The starting design was a 114-residue nanobody, modelled against a TIGR03083 family protein from Micrococcales, or possibly one domain of it. Structures and outcomes alike were computed, so every statement about binding is a prediction from a modelled interface, not a measurement.

Target sequence: MRRAAEAVWQAVHSERRRLAADLSDLRDEQWRFPSLCRGWDVHDVLAHLVDTARTGRFAFVRDLLAARMDFDRANENGIAREKRQDPQDTINAFGEAANLTRTPPANLTTRLVEAIVHGEDIRRPLDIAGSYPEPAVVQALT

Starting nanobody: QVQLQESGGGLVQAGGSLRLSCAASGSLADYYLMGWYRQAPGKQREFVAISSDTRIAYAGSVKGRFTISRDNAKNTVYLQMNSLEPEDTAVYYCNVKDYYGSYWGQGTQVTVSA

Predicted complex (target, then binder):
């Protein structure tokens, strides 16, 4: 359990850093590209990743209660909190949060699934290739 | 294999209009993203307009002049280009994306004379 948790977080942290690097040179209009997350642009998905990286168990329950148990509203509230006017500042916030080990009351592998899936939700519309170690992909799918 | 056929390109004077069409094999409902890109001689290909079912984005240089749309019954994506400028001269490519890949047409030439 402890070694498995360390491996998950190592993969999550590596993926967060890789995504931040992939997005460092985007033009302003590319931040408005539709993502694979219906209703969200590329910038919204990154802001969501900042929010979830910063959200521990207490904050998760608090935010969900504030959203009246509506997960979509909780996500939109989190995006609103973390989306900076300048996308570069959102990248900087993501980099600052990249090494955090905060998680909702859920299986730790969900952190890796989130990092990979939302990473692809951003990269694929932008024609940026994702390159994932095979063990990380296998963990995300189990 | 996904096949895309662009049409509607040609020569037009500055200030004029063109409408590009991209007929897709299969159903447009199978793609989460579709759009138009262009490549001028000696330049990198750049995005022009992109559309999902909920969002549209335009390159800053064409915003307000170009409009992307689709007709799902005809499996066709359109680009209405108004107030054309010589700088819009390029080969225009249709692109669609599904969860397996990104697919490109062969392109149609648009030339805008001063």
């Amino acid at each position: 359990m402890r070694r498995a948790a360390e491996a998950v977080w190592q993969a999550v942290h590596s993926e967060r850093r890789r995504l931040a690097a992939d997005l460092s040179d985007l033009r302003d209009e590319q931040w408005r590209f539709p993502s694979l997350c219906r209703g969200w642009d590329v910038h919204d998905v990154l802001a969501h990743l900042v929010d979830t990286a910063r959200t521990g168990r207490f904050a998760f329950v608090r935010d969900l209660l504030a959203a009246r148990m509506d997960f979509d509203r909780a996500n939109e509230n989190g995006i609103a909190r973390e989306k900076r006017q300048d996308p570069q500042d959102t990248i900087n916030a993501f980099g600052e949060a990249a090494n955090l080990t905060r998680t909702p009351p859920a299986n730790l592998t969900t952190r890796l699934v989130e990092a990979i899936v939302h990473g692809e939700d951003i990269r694929r519309p932008l024609d940026i290739a994702g390159s994932y170690p095979e063990p990380a992909v296998v963990q995300a799918l189990t | 294999q996904v096949q895309l056929q662009e049409s509607g390109g040609g020569l037009v004077q500055a200030g004029g209009s063109l409408r590009l069409s991209c007929a897709a094999s299969g159903s447009l409902a199978d793609y989460y993203l579709m759009g138009w890109y262009r490549q001028a001689p000696g330049k990198q290909r750049e995005f022009v307009a992109i559309s999902s079912d909920t969002r549209i984005a335009y390159a800053g240089s064409v915003k307000g002049r170009f409009t992307i749309s689709r007709d799902n019954a005809k499996n066709t994506v359109y680009l209405q280009m108004n107030s054309l400028e010589p700088e819009d001269t390029a080969v225009y490519y249709c692109n669609v994306k599904d969860y397996y890949g990104s697919y490109w047409g062969q392109g149609t030439q648009v030339t805008v004379s001063a």

Numbering runs sequentially along each chain, without an antibody scheme. The nanobody sat across a target loop spanning F33 to D41 and a neighbouring patch around R124, P125 and D127. From CDR1, Y32 packed on target L36, and L33 on P34 and P125. Framework residue F47 lay against E29 and F33. CDR2 covered F33 and P34 with I50, touched P34 with S52, and formed salt bridges through D53 and R55. In CDR3, K97 paired with target D127, while the backbones of D98 and Y99 hydrogen-bonded to R124.

Each candidate was made from, and compared with, the best design so far, called the reference. Mutations are always in the nanobody, and the residues they contact belong to the target.

## Candidate 1: positions 50 and 98

I50->P in CDR2 was combined with D98->Y in CDR3. The isoleucine had packed on F33 and P34, and the backbone of D98 had hydrogen-bonded to R124. The pair was predicted to weaken binding, and no reliable pose emerged. Proline may have distorted the strand, but either mutation could have been responsible.

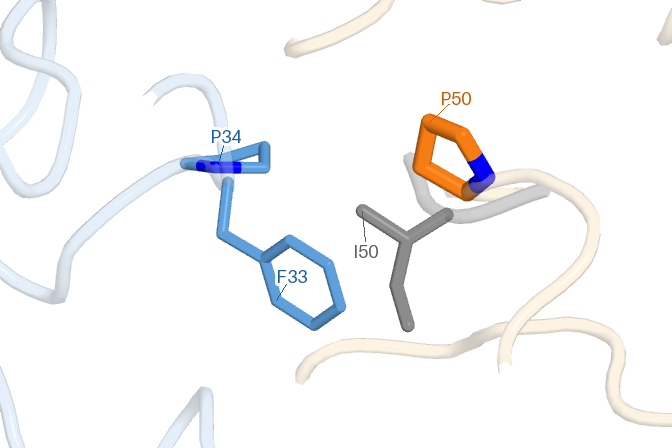
I50->P overlaid on the reference pose near F33 and P34, with the old side chain gray, the new one orange and target residues blue. Only one of the repeated predictions is pictured each time, with dashes for its possible hydrogen bonds; the discussion ignores those that don't recur across predictions.

## Candidate 2: positions 52 and 100

S52->Y enlarged a CDR2 residue resting on P34, and Y100->W enlarged a CDR3 residue that only grazed R124. The modelled interface deteriorated sharply, leaving the nanobody's placement uncertain. Added bulk was a plausible cause, though this pair could not show at which site.

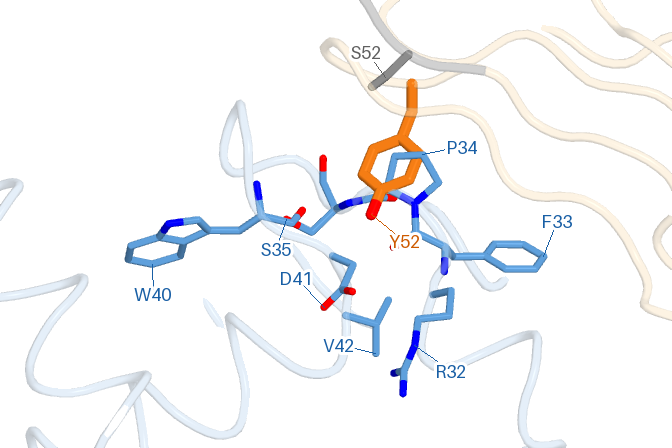
S52->Y overlaid on the reference pose, with target residues including F33, P34, S35 and W40.

## Candidate 3: position 52

Here S52->Y was made alone, again replacing the serine against P34. It was expected to reduce affinity greatly, and gave no dependable pose. The tyrosine was therefore enough for a large loss without Y100->W, probably because its ring could not fit where serine approached the target loop.

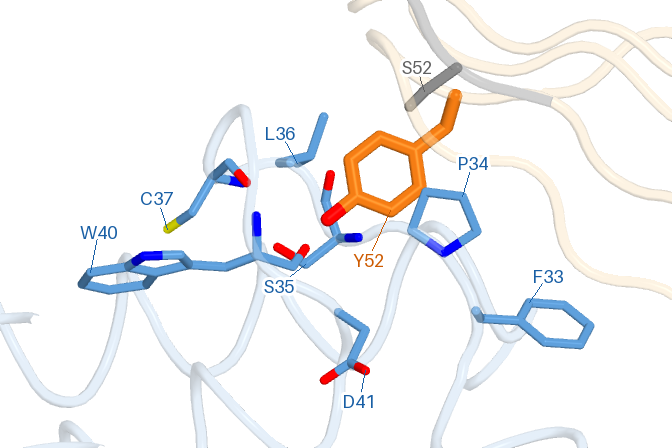
S52->Y overlaid on the reference pose, beside target F33 to C37, W40 and D41.

## Candidate 4: position 50

I50->T put a smaller, polar side chain where isoleucine had covered F33 and P34. Binding was predicted to weaken severely, with no convincing arrangement of the complex. Threonine keeps isoleucine's branched shape, but its hydroxyl was probably a poor partner for these nonpolar rings.

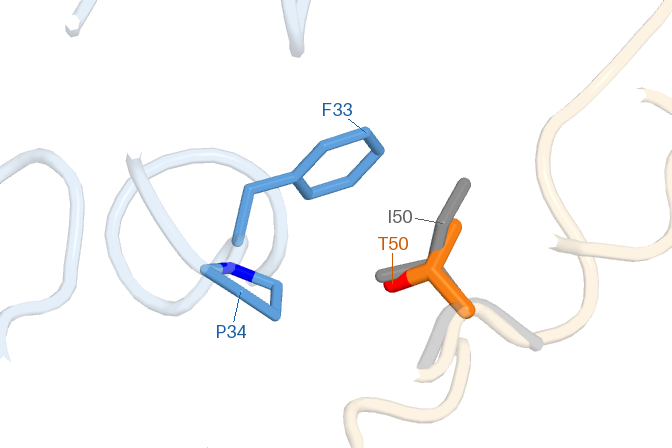
I50->T overlaid on the reference pose, next to target F33 and P34.

## Candidate 5: position 32

In CDR1, Y32->I exchanged the aromatic ring lying on L36 for a branched aliphatic group. A large drop in predicted affinity followed, and the model found no settled pose. Hydrophobicity alone seemed insufficient here; tyrosine's shape or hydroxyl may have mattered.

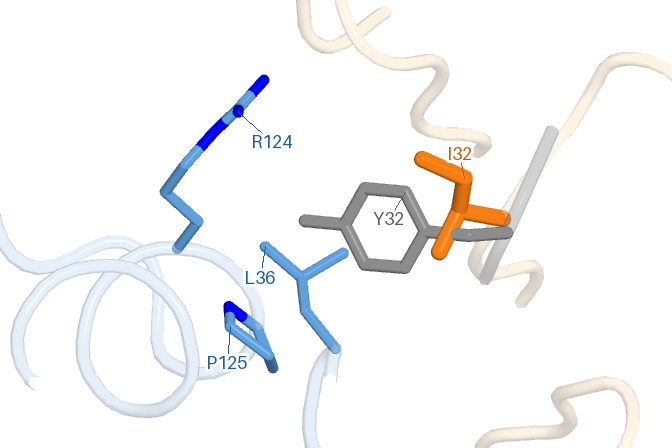
Y32->I overlaid on the reference pose, near target L36, R124 and P125.

## Candidate 6: positions 55 and 97

R55->Y and K97->V each removed a positive charge. R55 had packed on P34, W40 and D41, hydrogen-bonded to the G39 backbone, and formed salt bridges with D41 and D44. K97 had lain along R124 and P125 while pairing with D127.

The modelled interface deteriorated badly, and no trustworthy pose remained. Losing charges that faced acidic target residues was a likely reason, but the mutations' effects could not be separated.

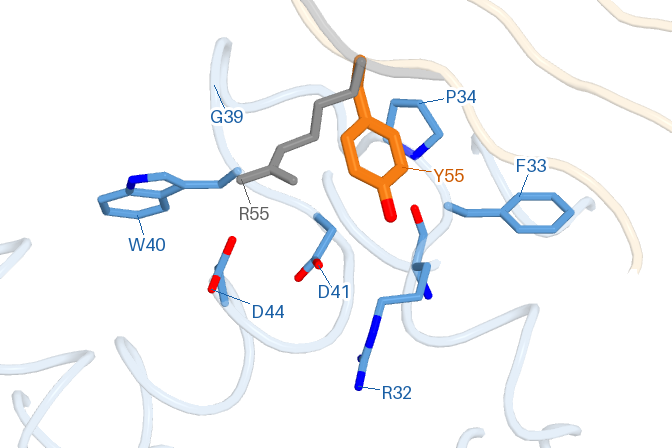
R55->Y overlaid on the reference pose, with target residues including P34, G39, W40, D41 and D44.

## Candidate 7: positions 55 and 58

R55->K kept the positive charge at the residue bridging to D41 and D44. Alongside it, Y58->R replaced a CDR2 tyrosine at the fringe of E29. Together they were predicted to strengthen binding, and this candidate became the reference.

K55 packed on P34, G39, W40 and D41 without arginine's salt bridges or hydrogen bond, while R58 still only brushed E29. These contacts did not explain the gain. Added positive charge near E29 may have helped, but neither mutation was tested alone.

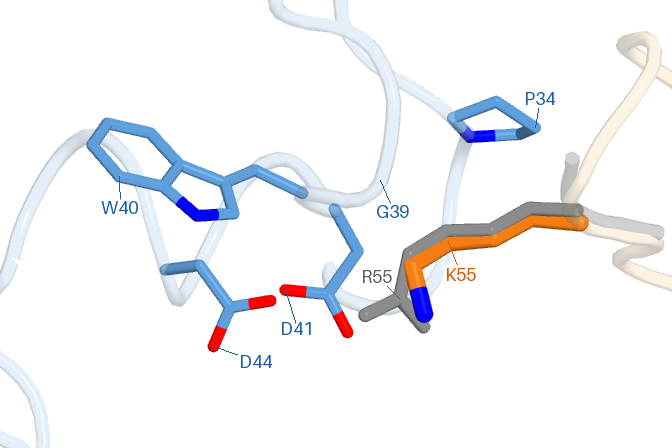
R55->K beside target P34, G39, W40, D41 and D44.

## Candidate 8: position 53

D53->N replaced the CDR2 aspartate that formed a salt bridge with R38 by a neutral residue of similar shape. This was expected to reduce affinity, so the reference stood. N53 made no lasting target contact, and neighbouring T54 lost a hydrogen bond to the G39 backbone. The charge pair had probably helped hold this part of CDR2 against the target.

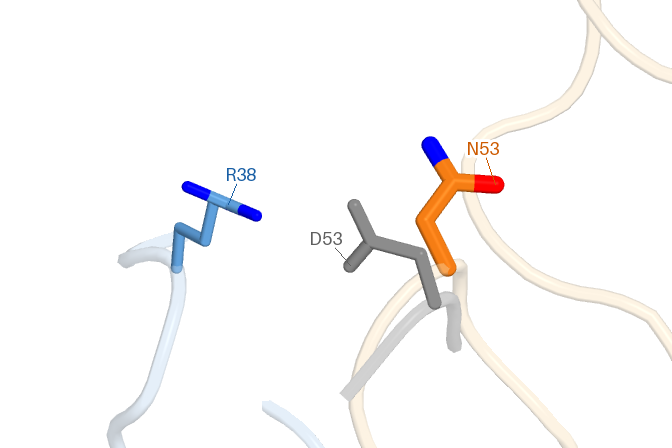
D53->N near target R38.

## Candidate 9: position 50

I50->V trimmed one carbon from the side chain on F33 and P34. The modelled interface improved, and the mutation was carried forward. V50 still packed on F33, although its P34 contact dropped out in this model. Valine is nearly the same shape as threonine, so the contrast with candidate 4 suggested a need for nonpolar character. Its advantage over isoleucine was less clear, perhaps an easier fit.

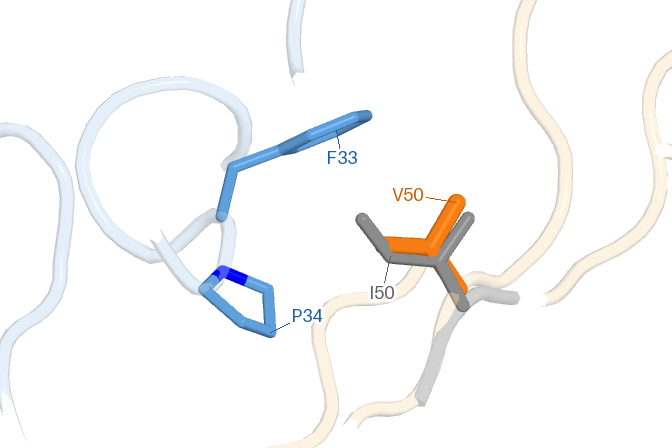
I50->V against target F33 and P34.

## Candidate 10: positions 32 and 97

Y32->F removed the hydroxyl from a ring that now packed on both L36 and P125. K97->R placed a broader cation where lysine met R124, P125 and D127. Predicted binding weakened greatly, and the complex could not be placed with confidence. Keeping an aromatic ring and a positive charge was not enough, although the loss could not be assigned to either site.

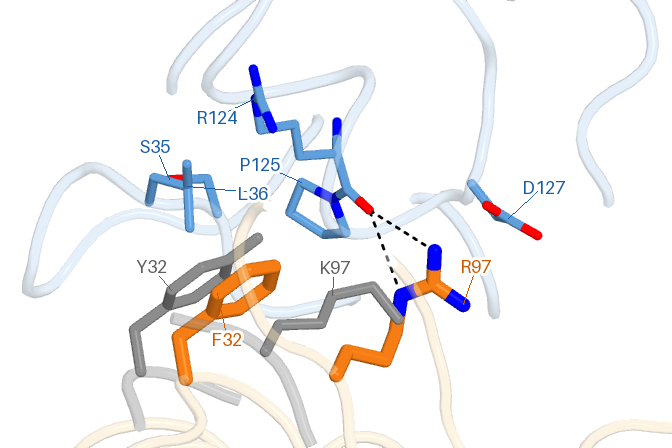
K97->R and Y32->F, with target S35, L36, R124, P125 and D127.

## Candidate 11: positions 32 and 102

Y32->F, at the ring against L36 and P125, was next paired with S102->H, at a CDR3 serine in marginal contact with D127. Affinity was expected to fall steeply, and the pose was unresolved. Y32->F was common to this candidate and the previous one, which cast suspicion on losing the hydroxyl without isolating its effect.

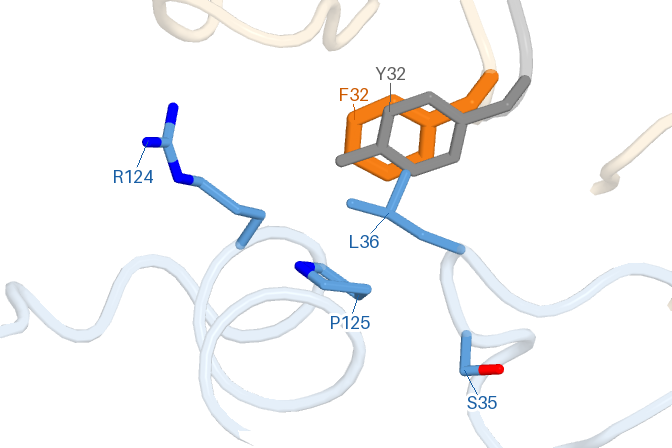
Y32->F near target S35, L36, R124 and P125.

## Candidate 12: position 50

V50->W introduced a large aromatic group where valine touched F33. The mutation was predicted to weaken binding and was not kept. W50 reached R32, F33 and P34, and nanobody S102 gained a hydrogen bond to D127. However, S52 lost its packing on P34, and K55 came away from P34 and G39. The tryptophan probably acted as a wedge, gaining contacts at its neighbours' expense.

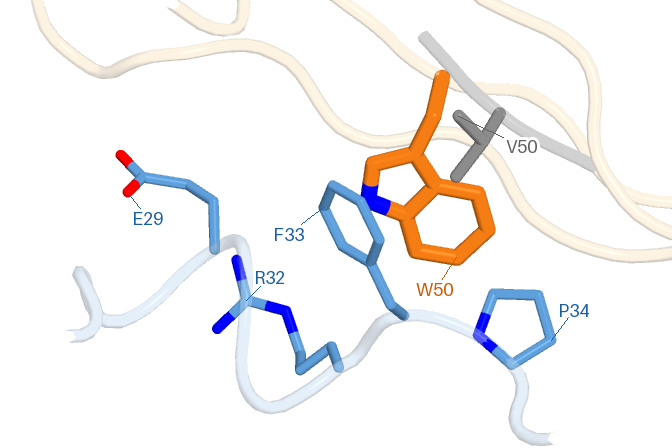
V50->W among target E29, R32, F33 and P34.

## Candidate 13: positions 50 and 52

V50->S and S52->V swapped the residues that rested on F33 and P34, respectively. The result was a major deterioration of the modelled interface, with no credible pose. A hydroxyl at 50 and extra bulk at 52 both echoed earlier losses, so either or both may have contributed.

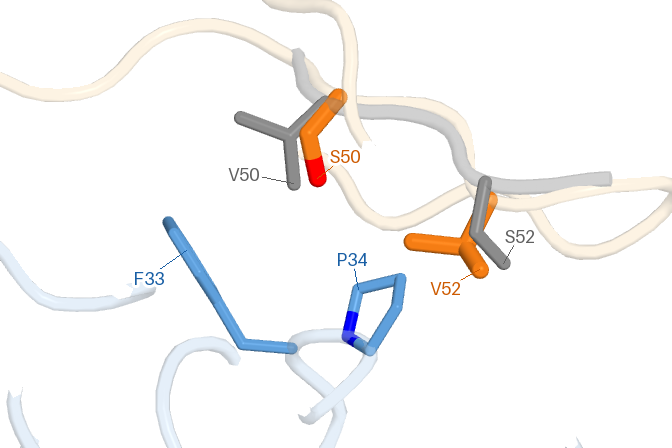
S52->V and V50->S overlaid on the reference pose, beside target F33 and P34.

## Candidate 14: position 97

K97->M kept a long, flexible side chain where lysine packed on R124 and P125, but removed the charge that paired with D127. Binding was predicted to be far weaker, and no firm pose was found. Methionine could in principle have supplied similar packing, so the missing salt bridge was the likeliest cause. Arginine had not sufficed in candidate 10, though Y32->F confounded that comparison.

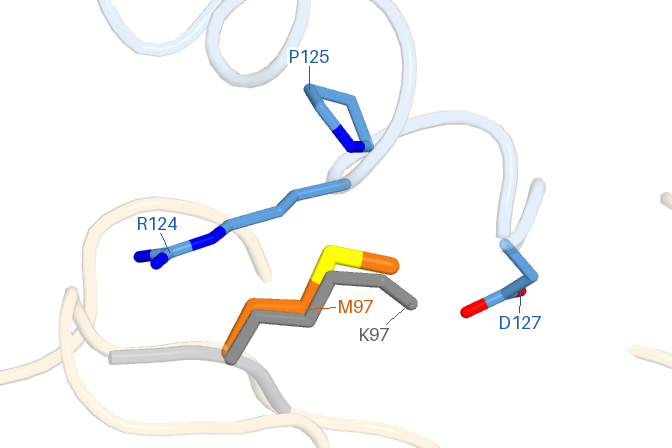
K97->M overlaid on the reference pose, near target R124, P125 and D127.

## Candidate 15: position 29

A29->P changed a CDR1 alanine that had no persistent contact with the target. It was expected to enhance affinity, and this candidate became the reference.

P29 also stayed clear of the target, but its neighbours engaged. Nanobody D30 gained a salt bridge and a backbone hydrogen bond with R38, and Y31 hydrogen-bonded to the S35 backbone. Meanwhile, Y32 lost its packing on L36, F47 on E29, and K55 on D41. Proline restricts the backbone, and may have favoured a CDR1 shape that presented D30 and Y31 to the target loop.

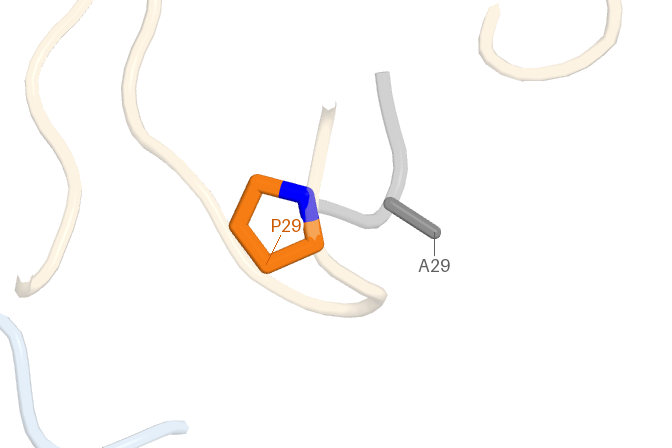
A29->P with the previous nanobody overlaid on the new pose, and no target residue close enough to be drawn.

## Candidate 16: position 53

D53->W put a bulky, neutral ring in place of the aspartate paired with R38. The modelled interface deteriorated heavily, and the nanobody had no well-defined placement. As with asparagine, the charge was gone, and crowding may have made this loss larger.

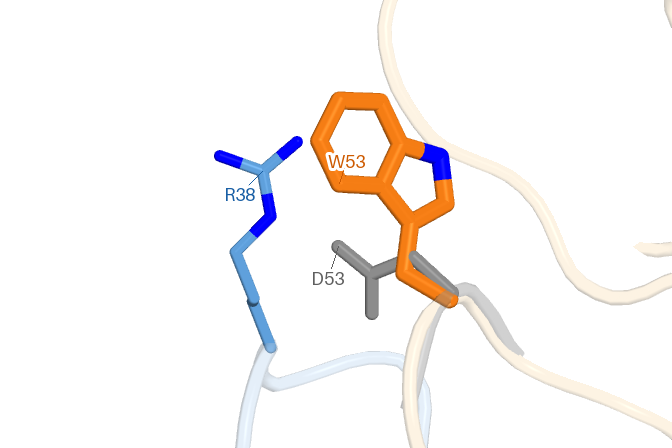
D53->W overlaid on the reference pose, near target R38.

## Candidate 17: positions 51 and 59

S51->N and A59->F enlarged CDR2 residues that lightly touched P34 and E29, respectively. The pair was expected to reduce affinity drastically, and yielded no reliable pose. Such faint contacts did not explain the result; either mutation may have crowded the interface or disturbed the nanobody itself.

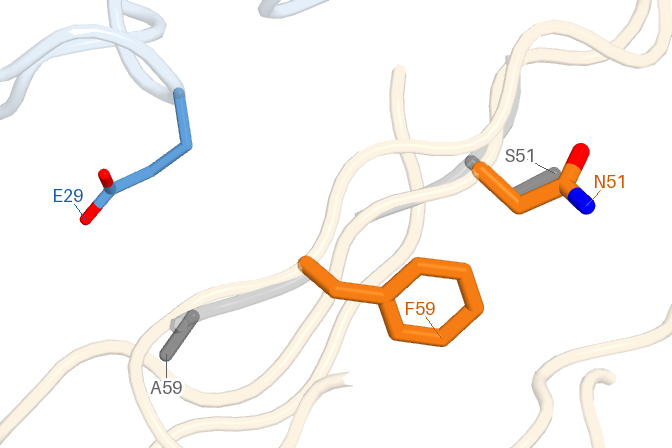
A59->F and S51->N overlaid on the reference pose, with target E29.

## The resulting design

Candidate 15 was the best overall, carrying A29->P, I50->V, R55->K and Y58->R. It had a confidently modelled interface and was predicted to bind far more strongly than the starting design.

Final nanobody: QVQLQESGGGLVQAGGSLRLSCAASGSLPDYYLMGWYRQAPGKQREFVAVSSDTKIARAGSVKGRFTISRDNAKNTVYLQMNSLEPEDTAVYYCNVKDYYGSYWGQGTQVTVSA

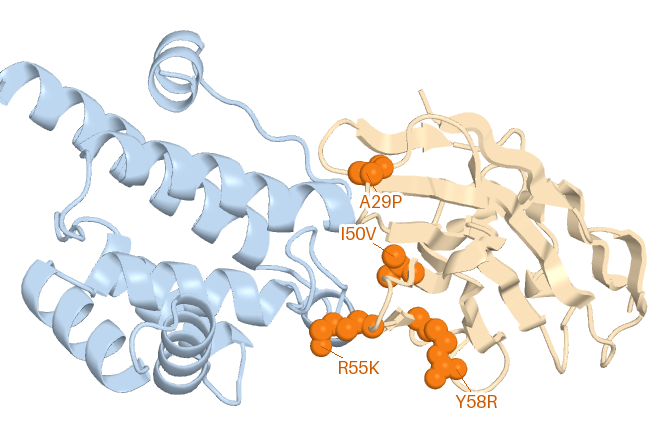
The whole final complex, with the target pale blue, the nanobody pale orange and side chains that differ from the start as orange spheres.

## What the target wanted from a binder

The predictions favoured compact, nonpolar cover for target F33 and P34. In the final model, nanobody V50 packed on both, F47 and A57 on F33, S52 on P34, and L33 on P34, L36 and P125. Valine suited position 50 best among the residues tried, and position 52 appeared to need a small side chain.

Around this patch, the predictions favoured complementary charges. Target R38 paired with nanobody D30 and D53. Target D127 took a salt bridge from K97 and a hydrogen bond from framework Y37, while the backbones of D98 and Y99 held R124. K55 packed on P34, G39 and W40 without a salt bridge, and its benefit was seen only together with R58.

In CDR1, proline was favoured at 29, with Y31 hydrogen-bonding to S35 and lying along L36, C37 and R38. Every candidate that replaced Y32 fared much worse, although that tyrosine was no longer among the main contacts in the final model.

The changes to avoid, on these predictions, were polar or bulky residues at 50, a large ring at 52, replacement of Y32, and loss of the charge at 53 or 97.